# Side chains at the interface: a minibinder for a PBP domain-containing protein

The target is a PBP domain-containing protein from Ferrimonas balearica.

Target sequence: MAKGLFFIALMTAALASPPLWGRSNSSVQVVANARVAERALSREQLRAIFTLKQPFWADGSSVVVVLLPQRHPVHHQFCRQHLRLLPYQLDLAWGGRHFEDREHRPLVVGSEKEMRQTLESTPGAIGYLSGDTQLSANLVRLAF

Starting binder: SRNEAILALIDYLEDQYIRIMLRNFNAFLRQKRREQGGDISDDQDTYFFEEFFRLNERETDFFFRGIDALYALLQ

Predicted complex (target, then binder):
Amino acid sequence: MAKGLFFIALMTAALASPPLWGRSNSSVQVVANARVAERALSREQLRAIFTLKQPFWADGSSVVVVLLPQRHPVHHQFCRQHLRLLPYQLDLAWGGRHFEDREHRPLVVGSEKEMRQTLESTPGAIGYLSGDTQLSANLVRLAF
Amino acid sequence: SRNEAILALIDYLEDQYIRIMLRNFNAFLRQKRREQGGDISDDQDTYFFEEFFRLNERETDFFFRGIDALYALLQ
Repeated sequence: MAKGLFFIALMTAALASPPLWGRSNSSVQVVANARVAERALSREQLRAIFTLKQPFWADGSSVVVVLLPQRHPVHHQFCRQHLRLLPYQLDLAWGGRHFEDREHRPLVVGSEKEMRQTLESTPGAIGYLSGDTQLSANLVRLAF
Repeated sequence: SRNEAILALIDYLEDQYIRIMLRNFNAFLRQKRREQGGDISDDQDTYFFEEFFRLNERETDFFFRGIDALYALLQ
């Protein structure tokens, strides 16, 4: 393993990070349609949902994963902050199928406006939005 | 500029991190093939990816905390 790159990133983080780094309110929020009963998810559950390993909510209803495009900054931020993956790694997590069309692929929308609209209109939908976006009554923020 | 240099460093570190994680995942899969005496199916590949992430969570967290710190330096 090239452990030197991990040590370089760690040393940079230690020198650059203020003690209050993790207190920012700019975190991407995880958002679901209000009909989703869950209000909190662990990181492991969130990864299982977004890698399509968990296709159903606890009540048996279908999970509908909604994504922004791979190169969208909010998508990158979501993957980093909540999944601890880079966008490329999320594509790989769909197995050897990330280069092939799949019937159960997540819905990809072009903007946060479309994300919000799709989440509002789709029972069982889960996605993400910039942390300063105010949510309508049809949406809920999930905690972890 | 300063911001361009920071963004270039982030890109470089993320690229190197992806390369390392792919190599390590492939090594992890080779170990799993030895343990079960056969090849890994596509369904097992996805399952082992989650296990791999659980086993490497500390290193992954350290890396992303470093990336977060670099983003905080942008003006």

None of these binders has been made or tested, so all structures and binding effects are computed predictions.

## Trial 1: Y12Q/E14D/F64D

Problem: On the binder's first helix, Y12 has no steady partner, while E14 hydrogen-bonds to target H76 and touches target L86. On its second helix, F64 lies against target R80, R84, L85 and L86. What does Y12Q/E14D/F64D do?

Solution: Predicted affinity falls sharply, and the starting design stays. No reliable bound structure emerges. Putting a charge beside two target leucines is probably costly, though the other mutations may share the blame.

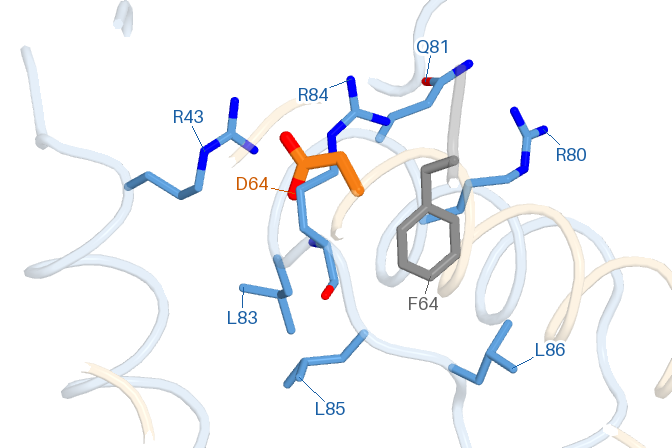
F64D overlaid on the earlier pose, with the old side chain gray, the new one orange, and target residues including R80, R84, L85 and L86 blue. Each close-up shows one of several predicted models, with close polar atoms joined by dashes; the text goes by what most predictions agree on, which may be fewer bonds.

## Trial 2: D42S/F64V/D68E

Problem: Along helix 2, binder D42 grazes target R97, binder F64 covers the patch around target L85, and binder D68 forms salt bridges with target R80 and R84. How does D42S/F64V/D68E compare?

Solution: It underperforms in silico and is dropped. Its placement on the target is uncertain. Valine may cover too little of the patch, or the longer glutamate may misalign the salt bridges.

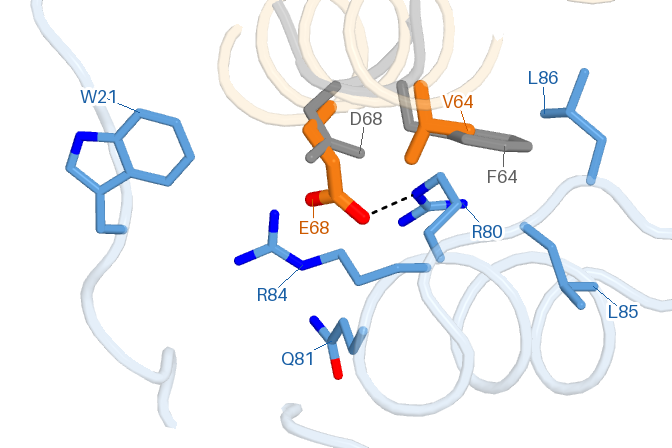
F64V and D68E with target R80, R84, L85 and L86.

## Trial 3: E50L

Problem: Binder E50, on helix 2, forms a salt bridge with target R47. What happens when E50L removes the charge?

Solution: Predicted affinity rises, making this the best design so far. Binder L50 rests against target T51 and K53, and the pose shifts. Binder L22 now reaches target Y88, and binder F49 reaches target Q89 and L92, while binder D61, I67 and A69 lose contacts. Leucine plausibly suits the threonine's methyl group and the lysine's hydrocarbon stem, and the new packing elsewhere may also help.

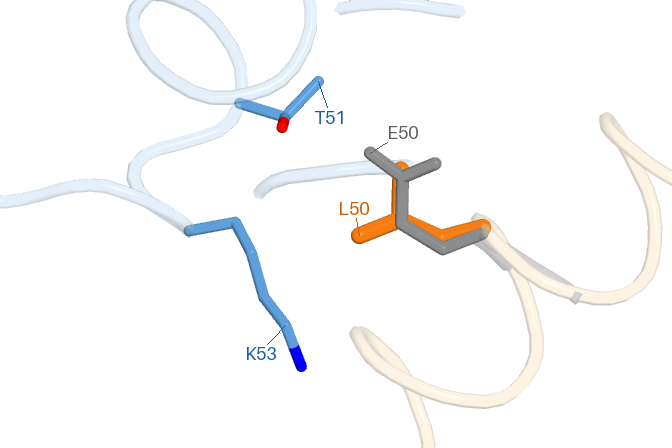
E50L with target T51 and K53, the previous binder overlaid on the new pose.

## Trial 4: Q16Y/D68W/Y71S

Problem: Binder Q16, on helix 1, has no consistent contact, and binder D68 pairs with target R80 and R84. Late in helix 2, binder Y71 touches target S24, N25, Q77 and R80, hydrogen-bonding to that glutamine. What follows from Q16Y/D68W/Y71S?

Solution: Predicted affinity is much lower, so the E50L design stands. The variant has no dependable pose. Removing both the acid and the tyrosine ring beside target R80 is a likely cause, but their effects cannot be separated.

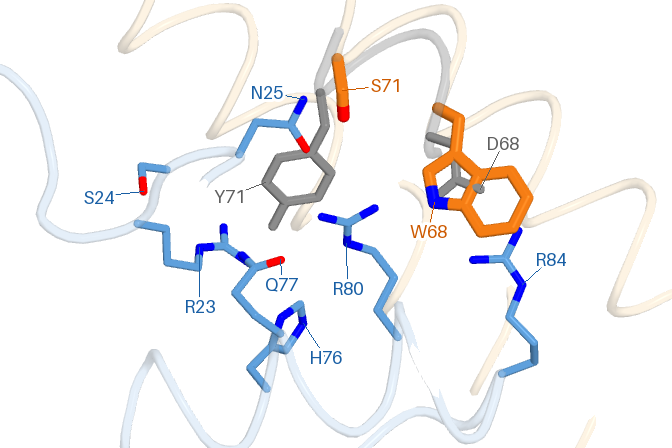
Y71S and D68W overlaid on the earlier pose, with target S24, N25, Q77, R80 and R84.

## Trial 5: M21F

Problem: Binder M21, on helix 1, only brushes target Q89. What does M21F change?

Solution: The mutation is predicted to boost binding and is carried forward. Binder F21 lies against target Q89 and L92, and a shift in pose brings binder L50 against target R47. The broad, rigid ring probably fills space that flexible methionine leaves open.

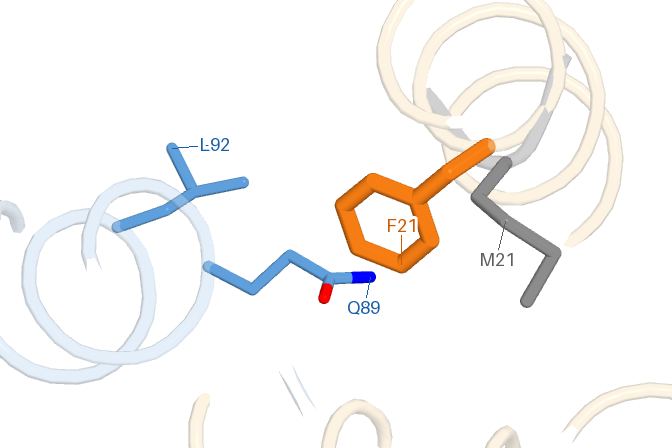
M21F with target Q89 and L92, the previous binder overlaid on the new pose.

## Trial 6: Y71W

Problem: Binder Y71 now sits against target R23 and R80 and hydrogen-bonds to target Q77. How does Y71W fare?

Solution: It is predicted to be very harmful, and tyrosine stays. There is no trustworthy pose to inspect, but tryptophan may be too bulky here, and it lacks tyrosine's hydroxyl.

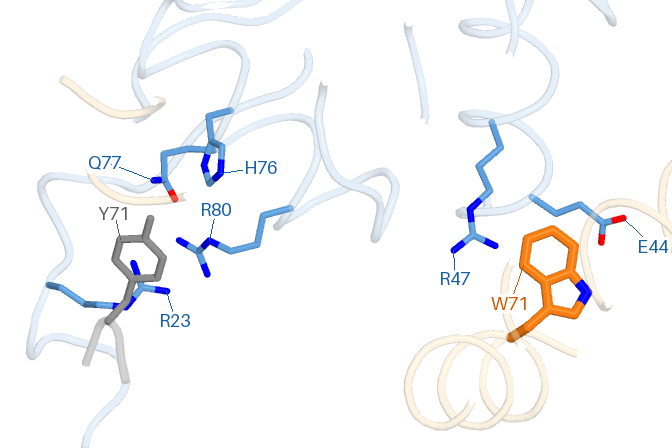
Y71W overlaid on the earlier pose, with target R23, H76, Q77 and R80.

## Trial 7: F49K

Problem: Binder F49, on helix 2, contacts target T51, Q89 and A93. What is the effect of F49K?

Solution: Predicted affinity falls steeply, and the mutation is discarded. The binder adopts a different pose, in which its K49 has no steady partner. A charged, flexible chain seems a poor substitute for a ring on this uncharged patch.

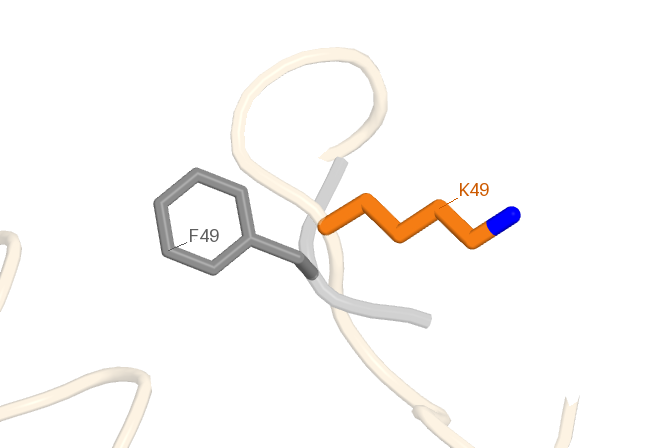
F49K, with the previous binder overlaid on the new pose.

## Trial 8: E14D

Problem: Binder E14 hydrogen-bonds to target H76 and leans on target L86. What does E14D, the same charge on a shorter chain, do alone?

Solution: It is predicted to diminish binding greatly, so glutamate remains. The complex cannot be modelled with confidence. Glutamate's extra methylene probably supplies the reach to the histidine and some packing against the leucine. This mutation could account for trial 1 by itself, which leaves the cost of F64D unknown.

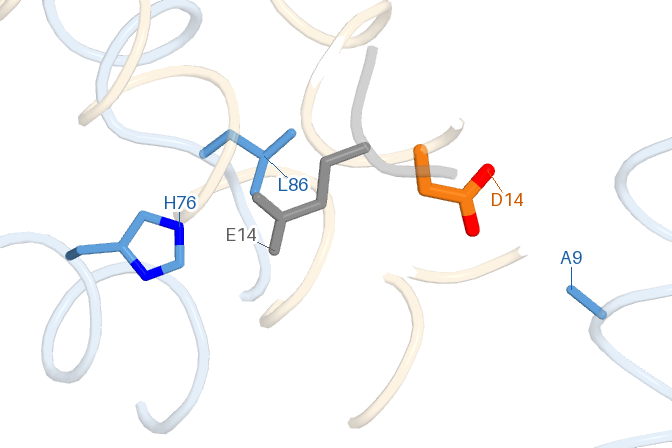
E14D overlaid on the earlier pose, with target A9, H76 and L86.

## Trial 9: F25K/F64W/Q75T

Problem: Binder F25, on helix 1, touches target L92, and binder F64 covers target R80, R84, L85 and L86. The binder's terminal Q75 has no regular partner. Where does F25K/F64W/Q75T rank?

Solution: Predicted affinity is lower, and none of the mutations is kept. Binder W64 retains the same neighbours and adds hydrogen bonding with target R84, but binder K25 and T75 make no lasting contact. As the pose shifts, binder F21 leaves target L92, and binder L50 and F53 leave target R47. Uncovering the target leucine may outweigh anything the tryptophan offers.

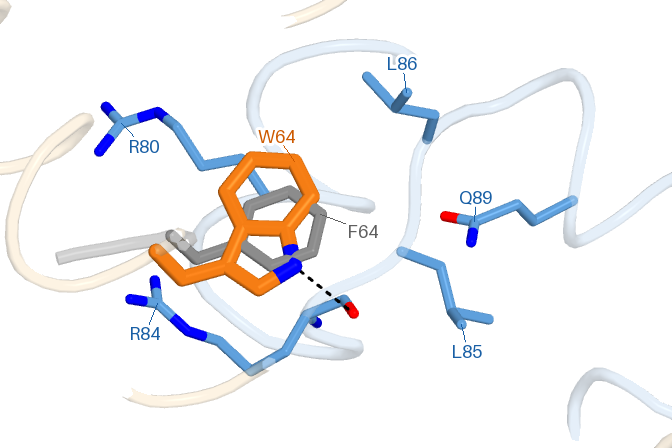
F64W with target R80, R84, L85, L86 and Q89.

## Trial 10: E14Y/F21Y/Q75S

Problem: Binder E14 engages target H76 and L86, binder F21 meets target Q89 and L92, and binder Q75 has no steady contact. What comes of E14Y/F21Y/Q75S?

Solution: The variant underperforms badly in silico and is set aside. No clear binding mode appears. Given trial 8, losing the glutamate is a reasonable suspect, though a new hydroxyl near target L92 could also be costly.

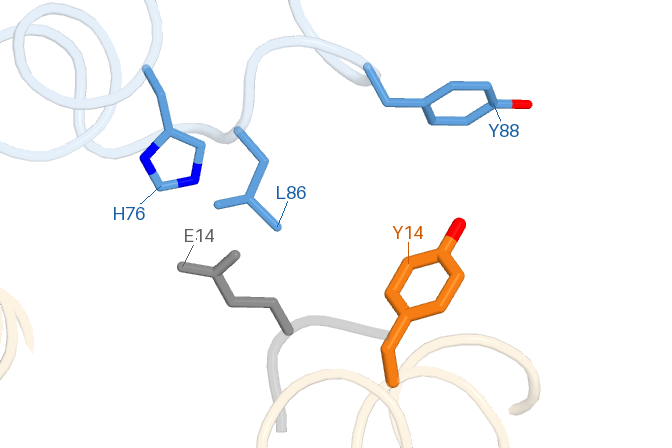
E14Y overlaid on the earlier pose, with target H76, L86 and Y88.

## Trial 11: E57Y

Problem: Binder E57, midway along helix 2, makes a salt bridge with target R47. What happens with E57Y?

Solution: Predicted affinity falls, so the acid stays. Binder Y57 only skims target R47, and binder Y71 loses its hydrogen bond to target Q77. New contacts from binder E59 and F62 to target L5 and A9 apparently do not compensate. Unlike E50L, this mutation gives up a salt bridge for almost no local packing.

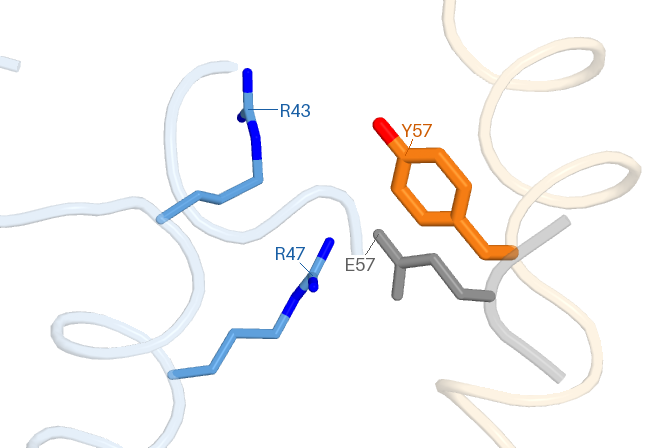
E57Y with target R43 and R47.

## Trial 12: F53L

Problem: Binder F53, on helix 2, sits against target R47 and L85. How does the smaller side chain of F53L compare?

Solution: It outperforms in silico, giving a new best design so far. Leucine keeps both partners while the pose shifts. Binder I20, I67 and Y71 gain contacts with target G4, R80 and H76, respectively, although the hydrogen bond to target Q77 disappears. Less bulk may let the helices settle more favorably.

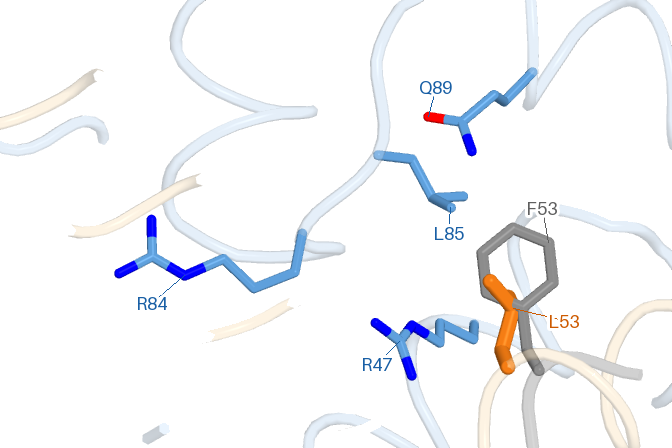
F53L with target R47, R84, L85 and Q89.

## Trial 13: I18Y/L53V/F62A

Problem: On helix 1, binder I18 contacts target L86, Y88 and Q89. On helix 2, binder L53 meets target R47 and L85, while binder F62 touches target A9 and makes a backbone hydrogen bond to target T12. What does I18Y/L53V/F62A do?

Solution: Predicted affinity is far lower, and the variant is dropped. Its pose is unresolved. Tyrosine may crowd its site while valine and alanine leave gaps, but no single mutation can be blamed.

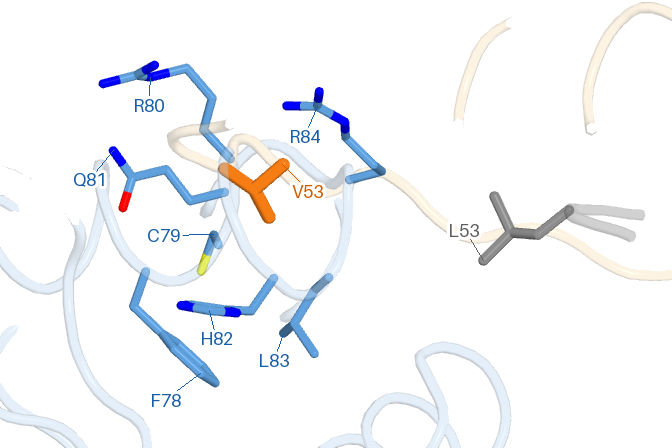
L53V overlaid on the earlier pose, with target residues F78 through R84.

## Trial 14: R65D

Problem: Binder R65, on helix 2, makes glancing contact with target R84. What does reversing its charge with R65D do?

Solution: Predicted affinity is essentially unchanged, and the mutation is not adopted. Binder D65 forms a salt bridge with target R84, as does binder D61 with target R43, while binder A72 loses target L20. The cost of stripping water from the charges may offset their attraction.

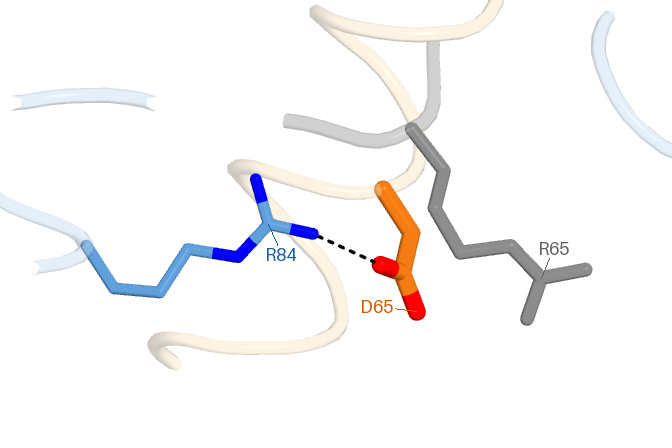
R65D with target R84.

## Trial 15: F49N

Problem: Binder F49 now rests on target L85, Q89 and A93. How does F49N, with its neutral amide, fare?

Solution: It is predicted to diminish binding severely, so phenylalanine stays. No convincing pose is found. Since lysine also does poorly here, the position probably needs a large nonpolar surface, and being uncharged is not enough.

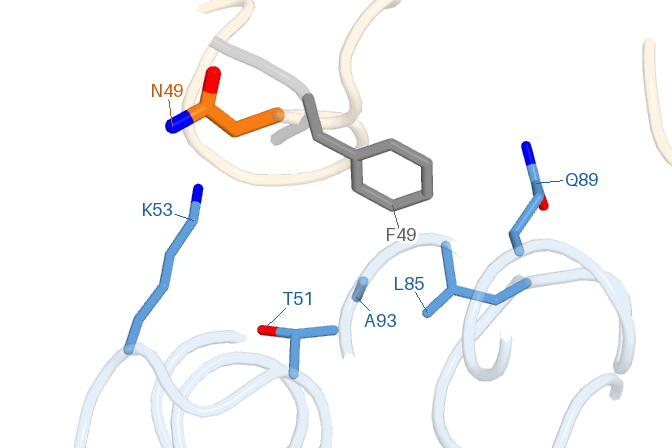
F49N with target T51, K53, L85, Q89 and A93.

## Trial 16: D45F/Y47D/R65D

Problem: On the binder's helix 2, D45 has no steady partner, Y47 grazes target K53, and R65 grazes target R84. What is the result of D45F/Y47D/R65D?

Solution: Predicted affinity is higher, and all three mutations are kept. Binder F45 lies against target L92, while binder D47 and D65 form salt bridges with target K53 and R84, respectively. Binder D43 also pairs with target K53 and binder D61 with target R43, though binder A72 loses target L20. Because R65D alone is neutral, the gain probably involves the added packing, the pairing with the lysine, or both.

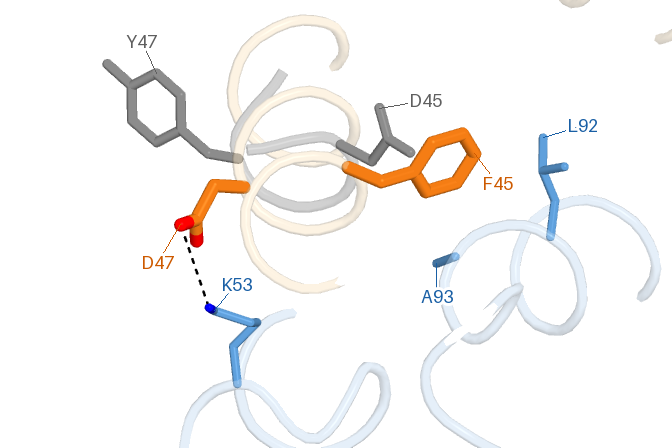
D45F and Y47D with target K53, L92 and A93.

## What this target wants from a binder

The best design overall comes from trial 16 and carries M21F/D45F/Y47D/E50L/F53L/R65D. Its predicted affinity is far higher than the starting design's, and its interface is modelled with confidence.

Final binder: SRNEAILALIDYLEDQYIRIFLRNFNAFLRQKRREQGGDISDDQFTDFFLEFLRLNERETDFFFDGIDALYALLQ

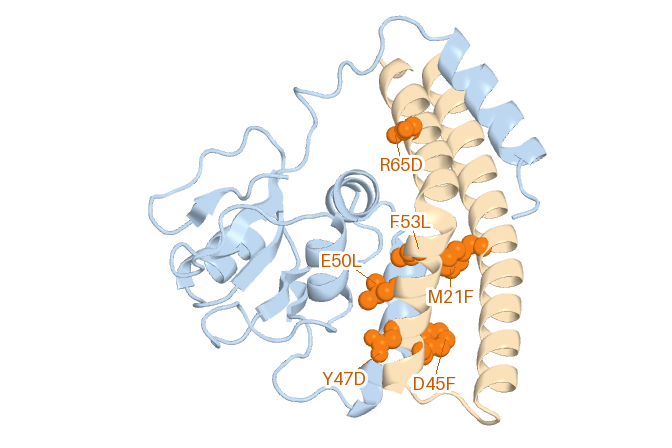
The final complex, with the target pale blue, the binder pale orange and side chains that differ from the start as orange spheres.

The predictions favor a nonpolar face over the target stretch from L85 to A93. Binder F49 has the clearest support, and in the model binder I18, F21, L22, F25, F45 and F64 complete the cover. Size appears to matter by position: phenylalanine beats methionine at binder position 21, while leucine beats phenylalanine at 53. Leucine is also preferred to glutamate at 50.

Around that face, the predictions favor acids that reach the target's histidine and basic residues. Binder E14 meets target H76, and binder E57 pairs with target R43 or R47, depending on the design. Binder D43 and D47 beside target K53, and binder D68 beside target R80 and R84, fit this pattern, though none is tested alone. An added salt bridge does not always raise predicted affinity.

The changes to avoid on the binder, by these predictions, are a polar or charged residue at 49, a shorter acid at 14, tyrosine in place of the acid at 57, and tryptophan in place of the tyrosine at 71. Keeping phenylalanine at 64 is also prudent, although that evidence comes only from combined mutations.